# Changes to a minibinder against a Brevibacillus YolD-like protein

The target was a YolD-like family protein from Brevibacillus, or possibly one domain of it.

Target sequence: MNADEGLAERPVVDEIDYDENCFRIYDATQYDYAISVTWFREISAGRGVFETAWGSVKQIDADERRFLLVSDCDSVWIQIEDVVRVTKSYTG

Starting binder sequence: MKKLIKQTARLLYHIGRYDPEMAVLAREYVPKLAFGEEEKIGKKKIKELFEKSKEKAEESEEMRKIFEKIISQ

Folding the sequences together gives this model.
Amino acid sequence: MNADEGLAERPVVDEIDYDENCFRIYDATQYDYAISVTWFREISAGRGVFETAWGSVKQIDADERRFLLVSDCDSVWIQIEDVVRVTKSYTG
Amino acid sequence: MKKLIKQTARLLYHIGRYDPEMAVLAREYVPKLAFGEEEKIGKKKIKELFEKSKEKAEESEEMRKIFEKIISQ
């Protein structure tokens, strides 16, 4: 059953935003602080949902172009090209 | 080459916390170095960025310690 009414189109993230997202994730690995990440999860042919999670970045896998976001309860691998927004939780 | 890529990203990032020129380079190159797009930069440029980090590290004790720590890993 396709519920397209609840699905969003894949967002376009320009190069400037992409580079900033990457830098913020890298920054988080260097000082081990928590960030909030919003990313697009594809459900059906270029359409999907936005997910948001909070956690620390524990690994970056350059070969698969993904990073591991870990909280007390959960962990998730996120593809870097799917990231829409990164918000810092720590302002050291 | 993978070691050099990782080291160069770390050098740009951490020395860039002390040196404005290196901070600009970190913003430009760390995304590609850290997330698997180093081929867009090229081996020659990556080596140049590494050498520039080494030259900058000679300008202060703090940056030299950073350089030595990262290289030893």

All structures and outcomes here reflect how a computer model saw the interface, and none was measured in a lab.

## Candidate 1: E37D

Changing the binder's loop residue E37 to aspartate left predicted binding about the same. The glutamate had rested against target R65 and formed a salt bridge with it. The shorter aspartate gave up the close fit but kept the bridge, which suggested that charge mattered more here than length. The starting design remained the template.

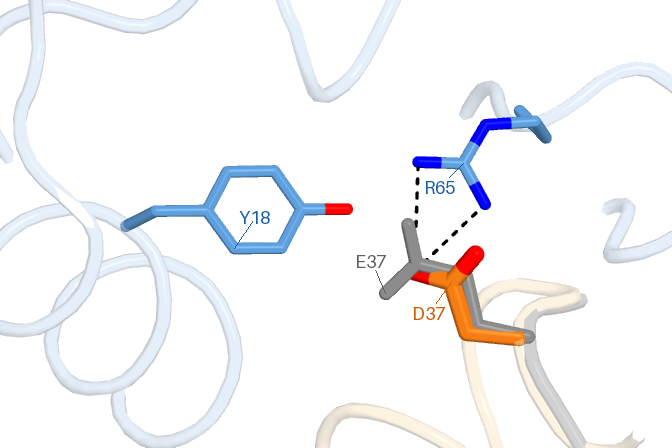
E37D beside target Y18 and R65, with the old side chain in gray, the new one in orange and target residues in blue. The close-ups each come from a single predicted structure, whose polar contacts are dashed; some don't hold up in repeat predictions, and the text doesn't count them.

## Candidate 2: R27I

R27I, in the binder's second helix, was predicted to diminish binding. The arginine had paired its charged tip with target E20 while lying against target F23. Isoleucine, short and uncharged, could not form the salt bridge and only grazed the ring. Being hydrophobic was apparently little help without the reach, and the change was dropped.

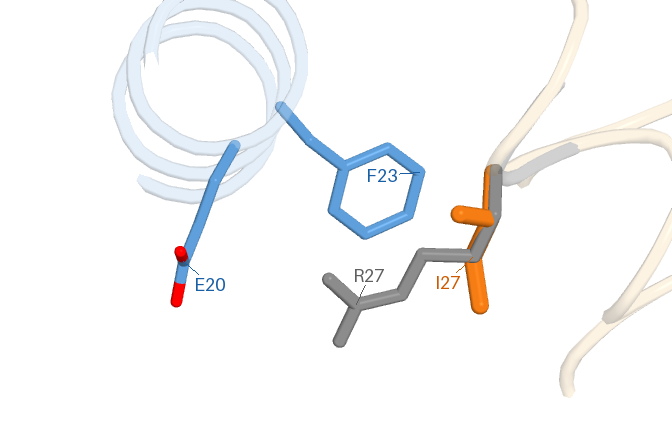
R27I with target E20 and F23.

## Candidate 3: R17N

With R17N in the first helix, the candidate came out roughly level with the template in the prediction. Binder R17 had formed a salt bridge with target D27, and had both hydrogen-bonded to and leaned on target Y31. Asparagine retained only the hydrogen bond. The bridge therefore seemed dispensable in this setting, but removing it brought no benefit, so R17 stayed.

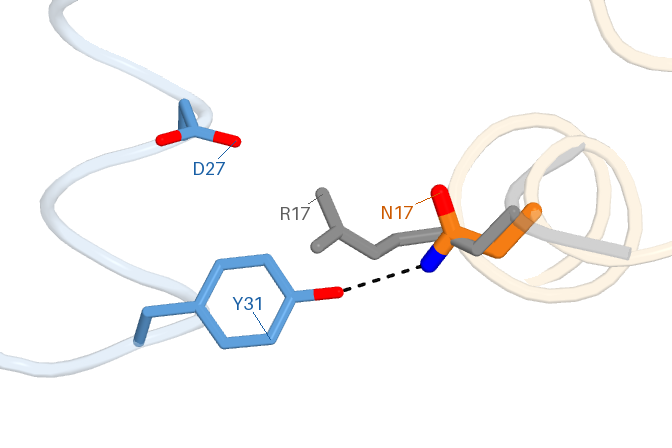
R17N with target D27 and Y31.

## Candidate 4: R10K

The first-helix change R10K was predicted to boost binding. Lysine preserved both the positive charge and the backbone hydrogen bond that arginine had made with target Y26. The new contact lay elsewhere, a hydrogen bond from binder E37 to target Y18. A small shift in how the binder sat may have been responsible, since the local contacts did not explain the gain. This candidate became the template.

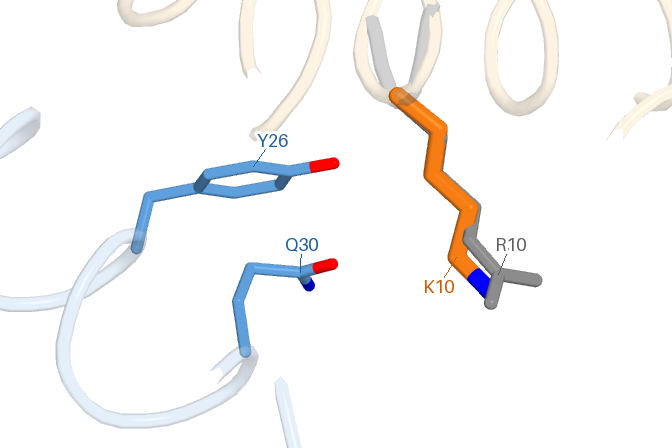
R10K with target Y26 and Q30.

## Candidate 5: G36K

Putting lysine in place of the binder's loop glycine, G36K, gave what was expected to be a weaker binder. Glycine had only brushed target A62, whereas lysine lay against target A62 and D63 and formed a salt bridge with D63. Binder A9 also settled against target Y26, and binder H14 against target Y31, but the bridge from binder K32 to target E15 disappeared.

Glycine permits backbone shapes that other residues adopt poorly, and the loop may have needed that freedom more than added contacts. The template kept G36.

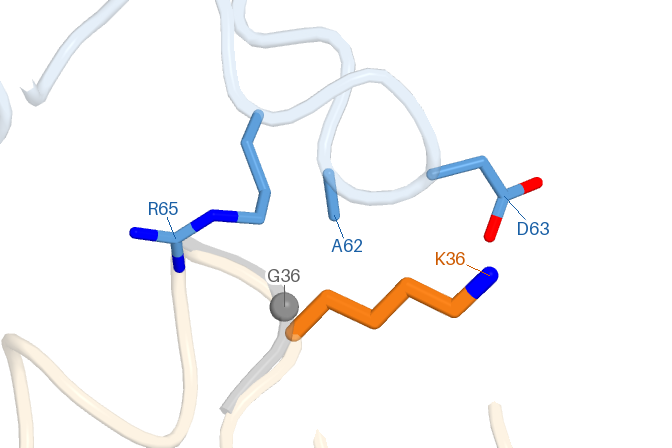
G36K with target A62, D63 and R65.

## Candidate 6: E37F

E37F came out behind in the prediction. The binder's phenylalanine still lay against target R65, but it could make neither the glutamate's salt bridge to that residue nor its hydrogen bond to target Y18.

The loop's other contacts shifted too. Binder F35 lost its backbone hydrogen bond to target R65, binder G36 gained one, and binder E39 took up a salt bridge with the same arginine. These replacements apparently fell short of having an acid at position 37, and the change was discarded.

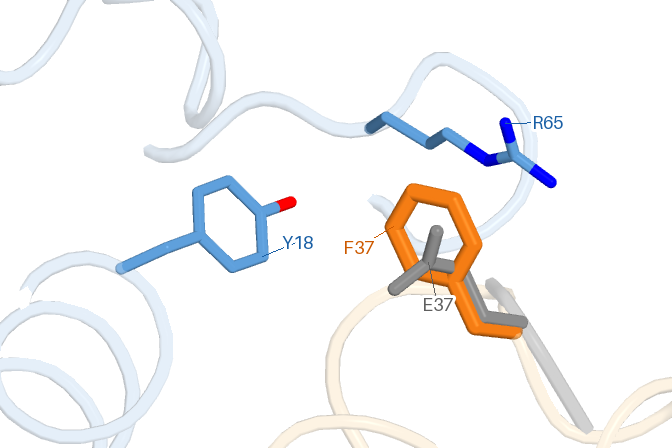
E37F with target Y18 and R65.

## Candidate 7: R27I

Made on the template that now carried K10, R27I was predicted to bind far more weakly. As before, the binder lost its salt bridge to target E20, and a close fit against target F23 dwindled to a glancing touch. A setback on both backgrounds strengthened the inference that this spot suited a long, positively charged side chain. R27 was retained.

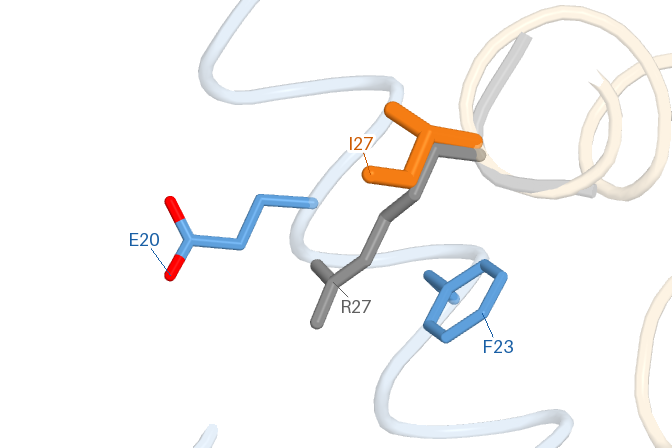
R27I on the K10 template, with target E20 and F23.

## Candidate 8: Y18F

Removing a hydroxyl from the binder's first helix with Y18F made little difference to predicted binding. Neither the tyrosine nor the phenylalanine held a lasting contact with the target, so the hydroxyl seemed to have no role at the interface. The template was unchanged.

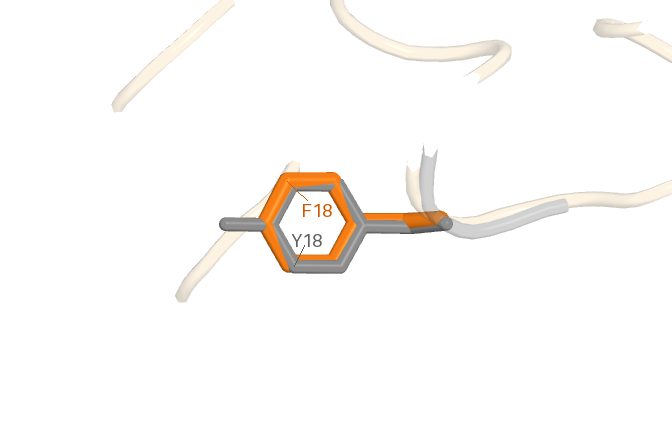
Binder change Y18F, with no target residue near enough to draw.

## Candidate 9: P31T

The prediction placed P31T, in the binder's second helix, behind the template. Proline had nestled against target D19 and C22, while threonine sat against target C22 and F23 instead. Salt bridges from binder R17 to target D27 and from binder K32 to target E15 were also lost. Proline's rigid ring may have shaped the helix in a way that helped position other parts of the interface. P31 was kept.

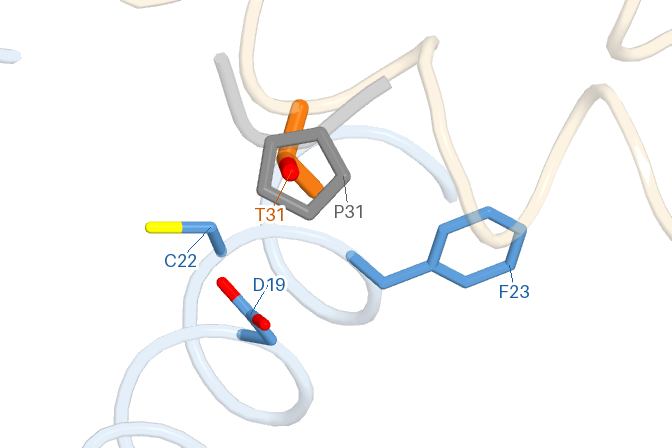
P31T with target D19, C22 and F23.

## Candidate 10: E37Q

E37Q was expected to be a much weaker binder. Glutamine is nearly the size of glutamate but has no charge, and it made only faint contact with target Y18 and R65. The hydrogen bond to the tyrosine and the salt bridge to the arginine were gone, as was binder F35's backbone hydrogen bond to that arginine.

Aspartate had been tolerated here on the earlier template, while both neutral replacements fell behind. Negative charge thus appeared to be what held this part of the loop to the target, and E37 stayed.

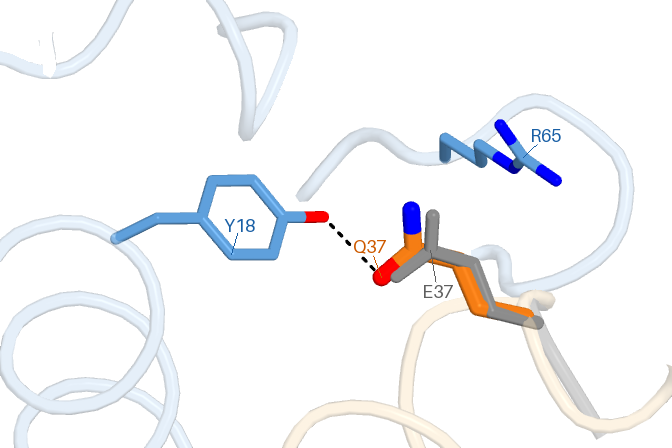
E37Q with target Y18 and R65.

## Candidate 11: A9R

For A9R, in the binder's first helix, the prediction was diminished binding. Alanine had scarcely reached target Y26, whereas arginine lay against it and hydrogen-bonded to it. Binder P31 also gained contact with target F23, and binder E37 fitted more closely against target Y18.

However, neighboring binder K10 lost its backbone hydrogen bond to target Y26. The bulky arginine may have displaced a better arrangement around that tyrosine. The change was not carried forward.

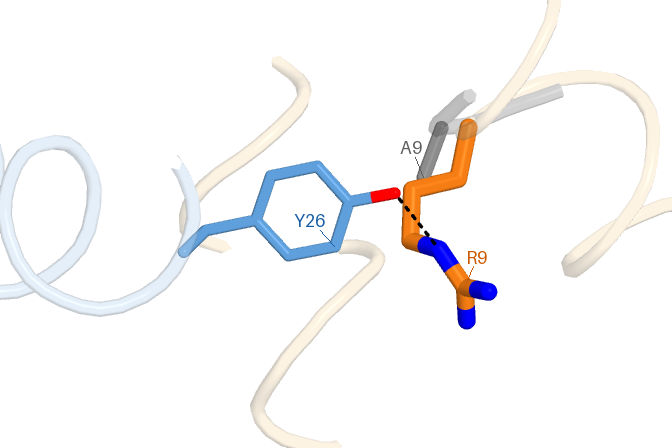
A9R with target Y26.

## Candidate 12: P31S

Serine in place of the second-helix proline, P31S, was predicted to diminish binding sharply. It kept the proline's contacts with target D19 and C22 and even added a hydrogen bond to D19, but binder V30 came away from target F23.

The local contacts alone did not account for so large a drop. With threonine also behind, the likelier reading was that a small polar residue could not supply proline's backbone constraint or nonpolar ring. The template again kept P31.

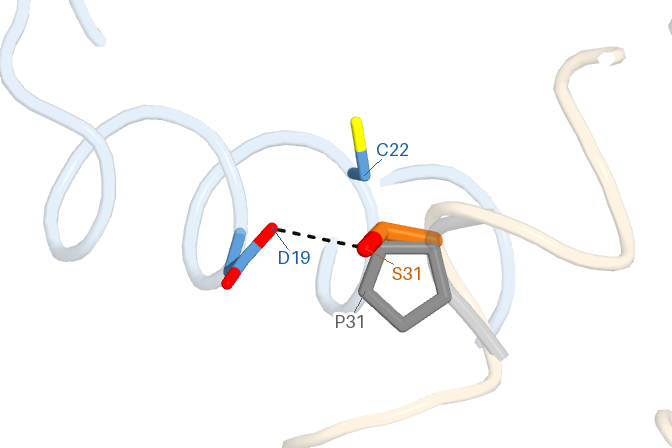
P31S with target D19 and C22.

## Candidate 13: A26G

The candidate carrying A26G in the second helix was predicted to bind more weakly. Both the binder's alanine and its replacement only skimmed target F23, although the distant hydrogen bond from binder E37 to target Y18 was lost. Glycine tends to destabilize helices, so a looser second helix was a plausible cause. Alanine remained in place.

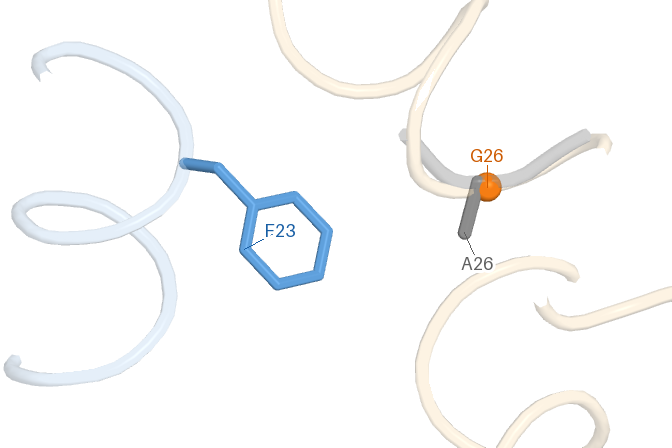
A26G with target F23.

## Candidate 14: Y13F

Y13F, in the binder's first helix, came out ahead in the prediction. The tyrosine had sat among target F23, Y26, D27, Q30 and Y31, with a hydrogen bond to D27. Phenylalanine gave up that bond but kept all the surrounding contacts. Binder A26 now rested against target F23, while the bridge from binder K32 to target E15 was lost.

The ring's fit in this aromatic-rich patch seemed to matter more than the hydroxyl, and removing the hydroxyl may have let the helices settle more snugly around target F23. This candidate became the template, carrying both K10 and F13.

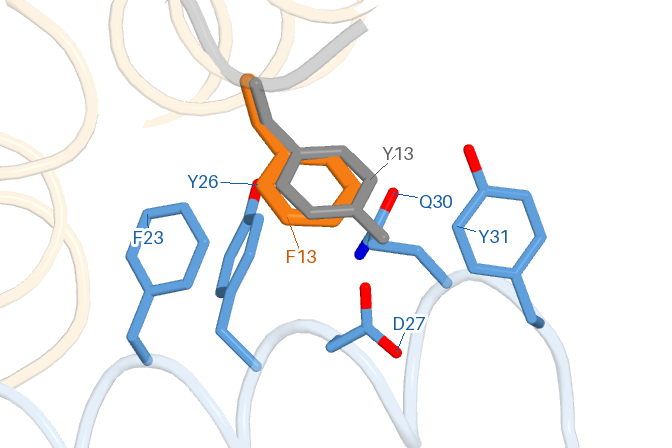
Y13F with target F23, Y26, D27, Q30 and Y31.

## Candidate 15: F13H

F13H was expected to bind about as well as the new template. The binder's histidine restored a hydrogen bond to target D27 and stayed against target F23, Y26, D27 and Q30, but its smaller ring no longer met target Y31.

Binder H14 gained a hydrogen bond to target Y31 and lost its close fit with target Q30, while binder A26 and V30 drew back from target F23. The polar gains may have roughly offset the looser fit. With no clear advantage for histidine, F13 stayed.

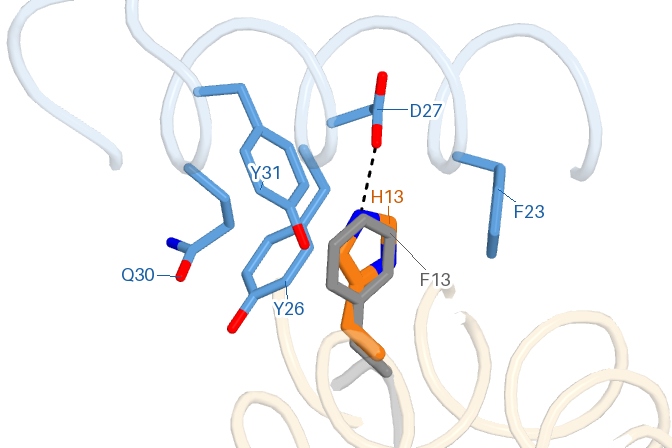
F13H with target F23, Y26, D27, Q30 and Y31.

## Candidate 16: G36F

A much weaker binder was predicted for the loop change G36F. Glycine had lightly touched target A62 and R65, and phenylalanine pressed against target A62 and D63. Neighboring binder F35 gained contact with target R65 but left target I25, and binder A26 lost its hold on target F23.

As with lysine, a larger residue added local contacts yet fared worse. It may have distorted the loop, in this case unseating F35 from part of its hydrophobic patch. The change was dropped.

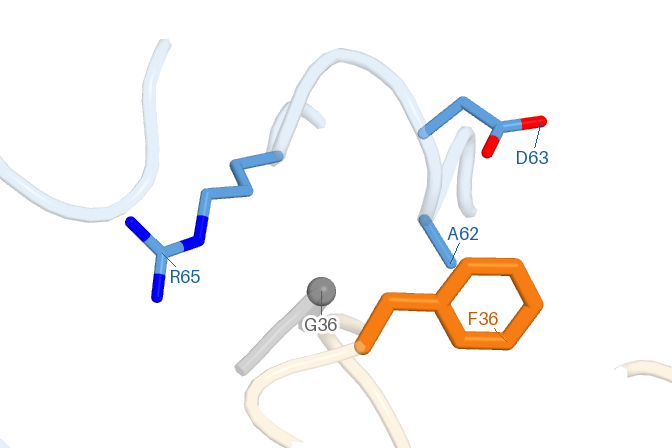
G36F with target A62, D63 and R65.

## The resulting design

The best design overall was candidate 14, which carried R10K and Y13F. It was predicted to bind more tightly than the starting design, and its interface was modelled with confidence.

Final binder sequence: MKKLIKQTAKLLFHIGRYDPEMAVLAREYVPKLAFGEEEKIGKKKIKELFEKSKEKAEESEEMRKIFEKIISQ

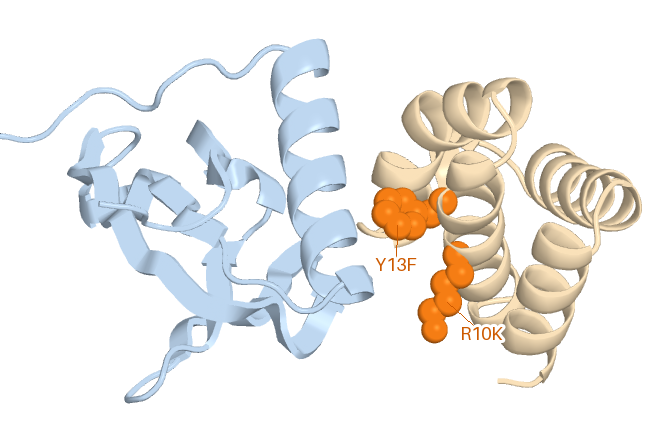
The whole final complex, with the target in pale blue, the binder in pale orange and the side chains changed by R10K and Y13F as orange spheres.

## What the predictions favored for this target

The predictions favored an aromatic ring at binder position 13, set among target F23, Y26, D27, Q30 and Y31. Phenylalanine came out ahead of tyrosine, and histidine did about as well as phenylalanine. Lysine was preferred to arginine at binder position 10, beside target Y26.

Binder A26, V30 and A34 provided compact nonpolar surfaces for target F23 and Y26, and binder F35 covered target C22, I25, I60 and I80. Binder K2 paired with target D63, and binder H14 with target Q30. Of these binder residues only A26 was varied, so the importance of the rest was inferred from their contacts.

Charge appeared to matter most at binder position 27, where a long, positive arginine reached target E20 and F23, and at binder position 37, where either acid could pair with target R65. Binder position 17 was more forgiving, accepting an asparagine that still hydrogen-bonded to target Y31.

The predictions also favored keeping the binder's P31 and G36, probably for the backbone shapes they allowed. They argued against isoleucine at binder position 27, neutral residues at 37, serine or threonine at 31, glycine at 26, and large side chains at 9 or 36, even where those side chains added contacts.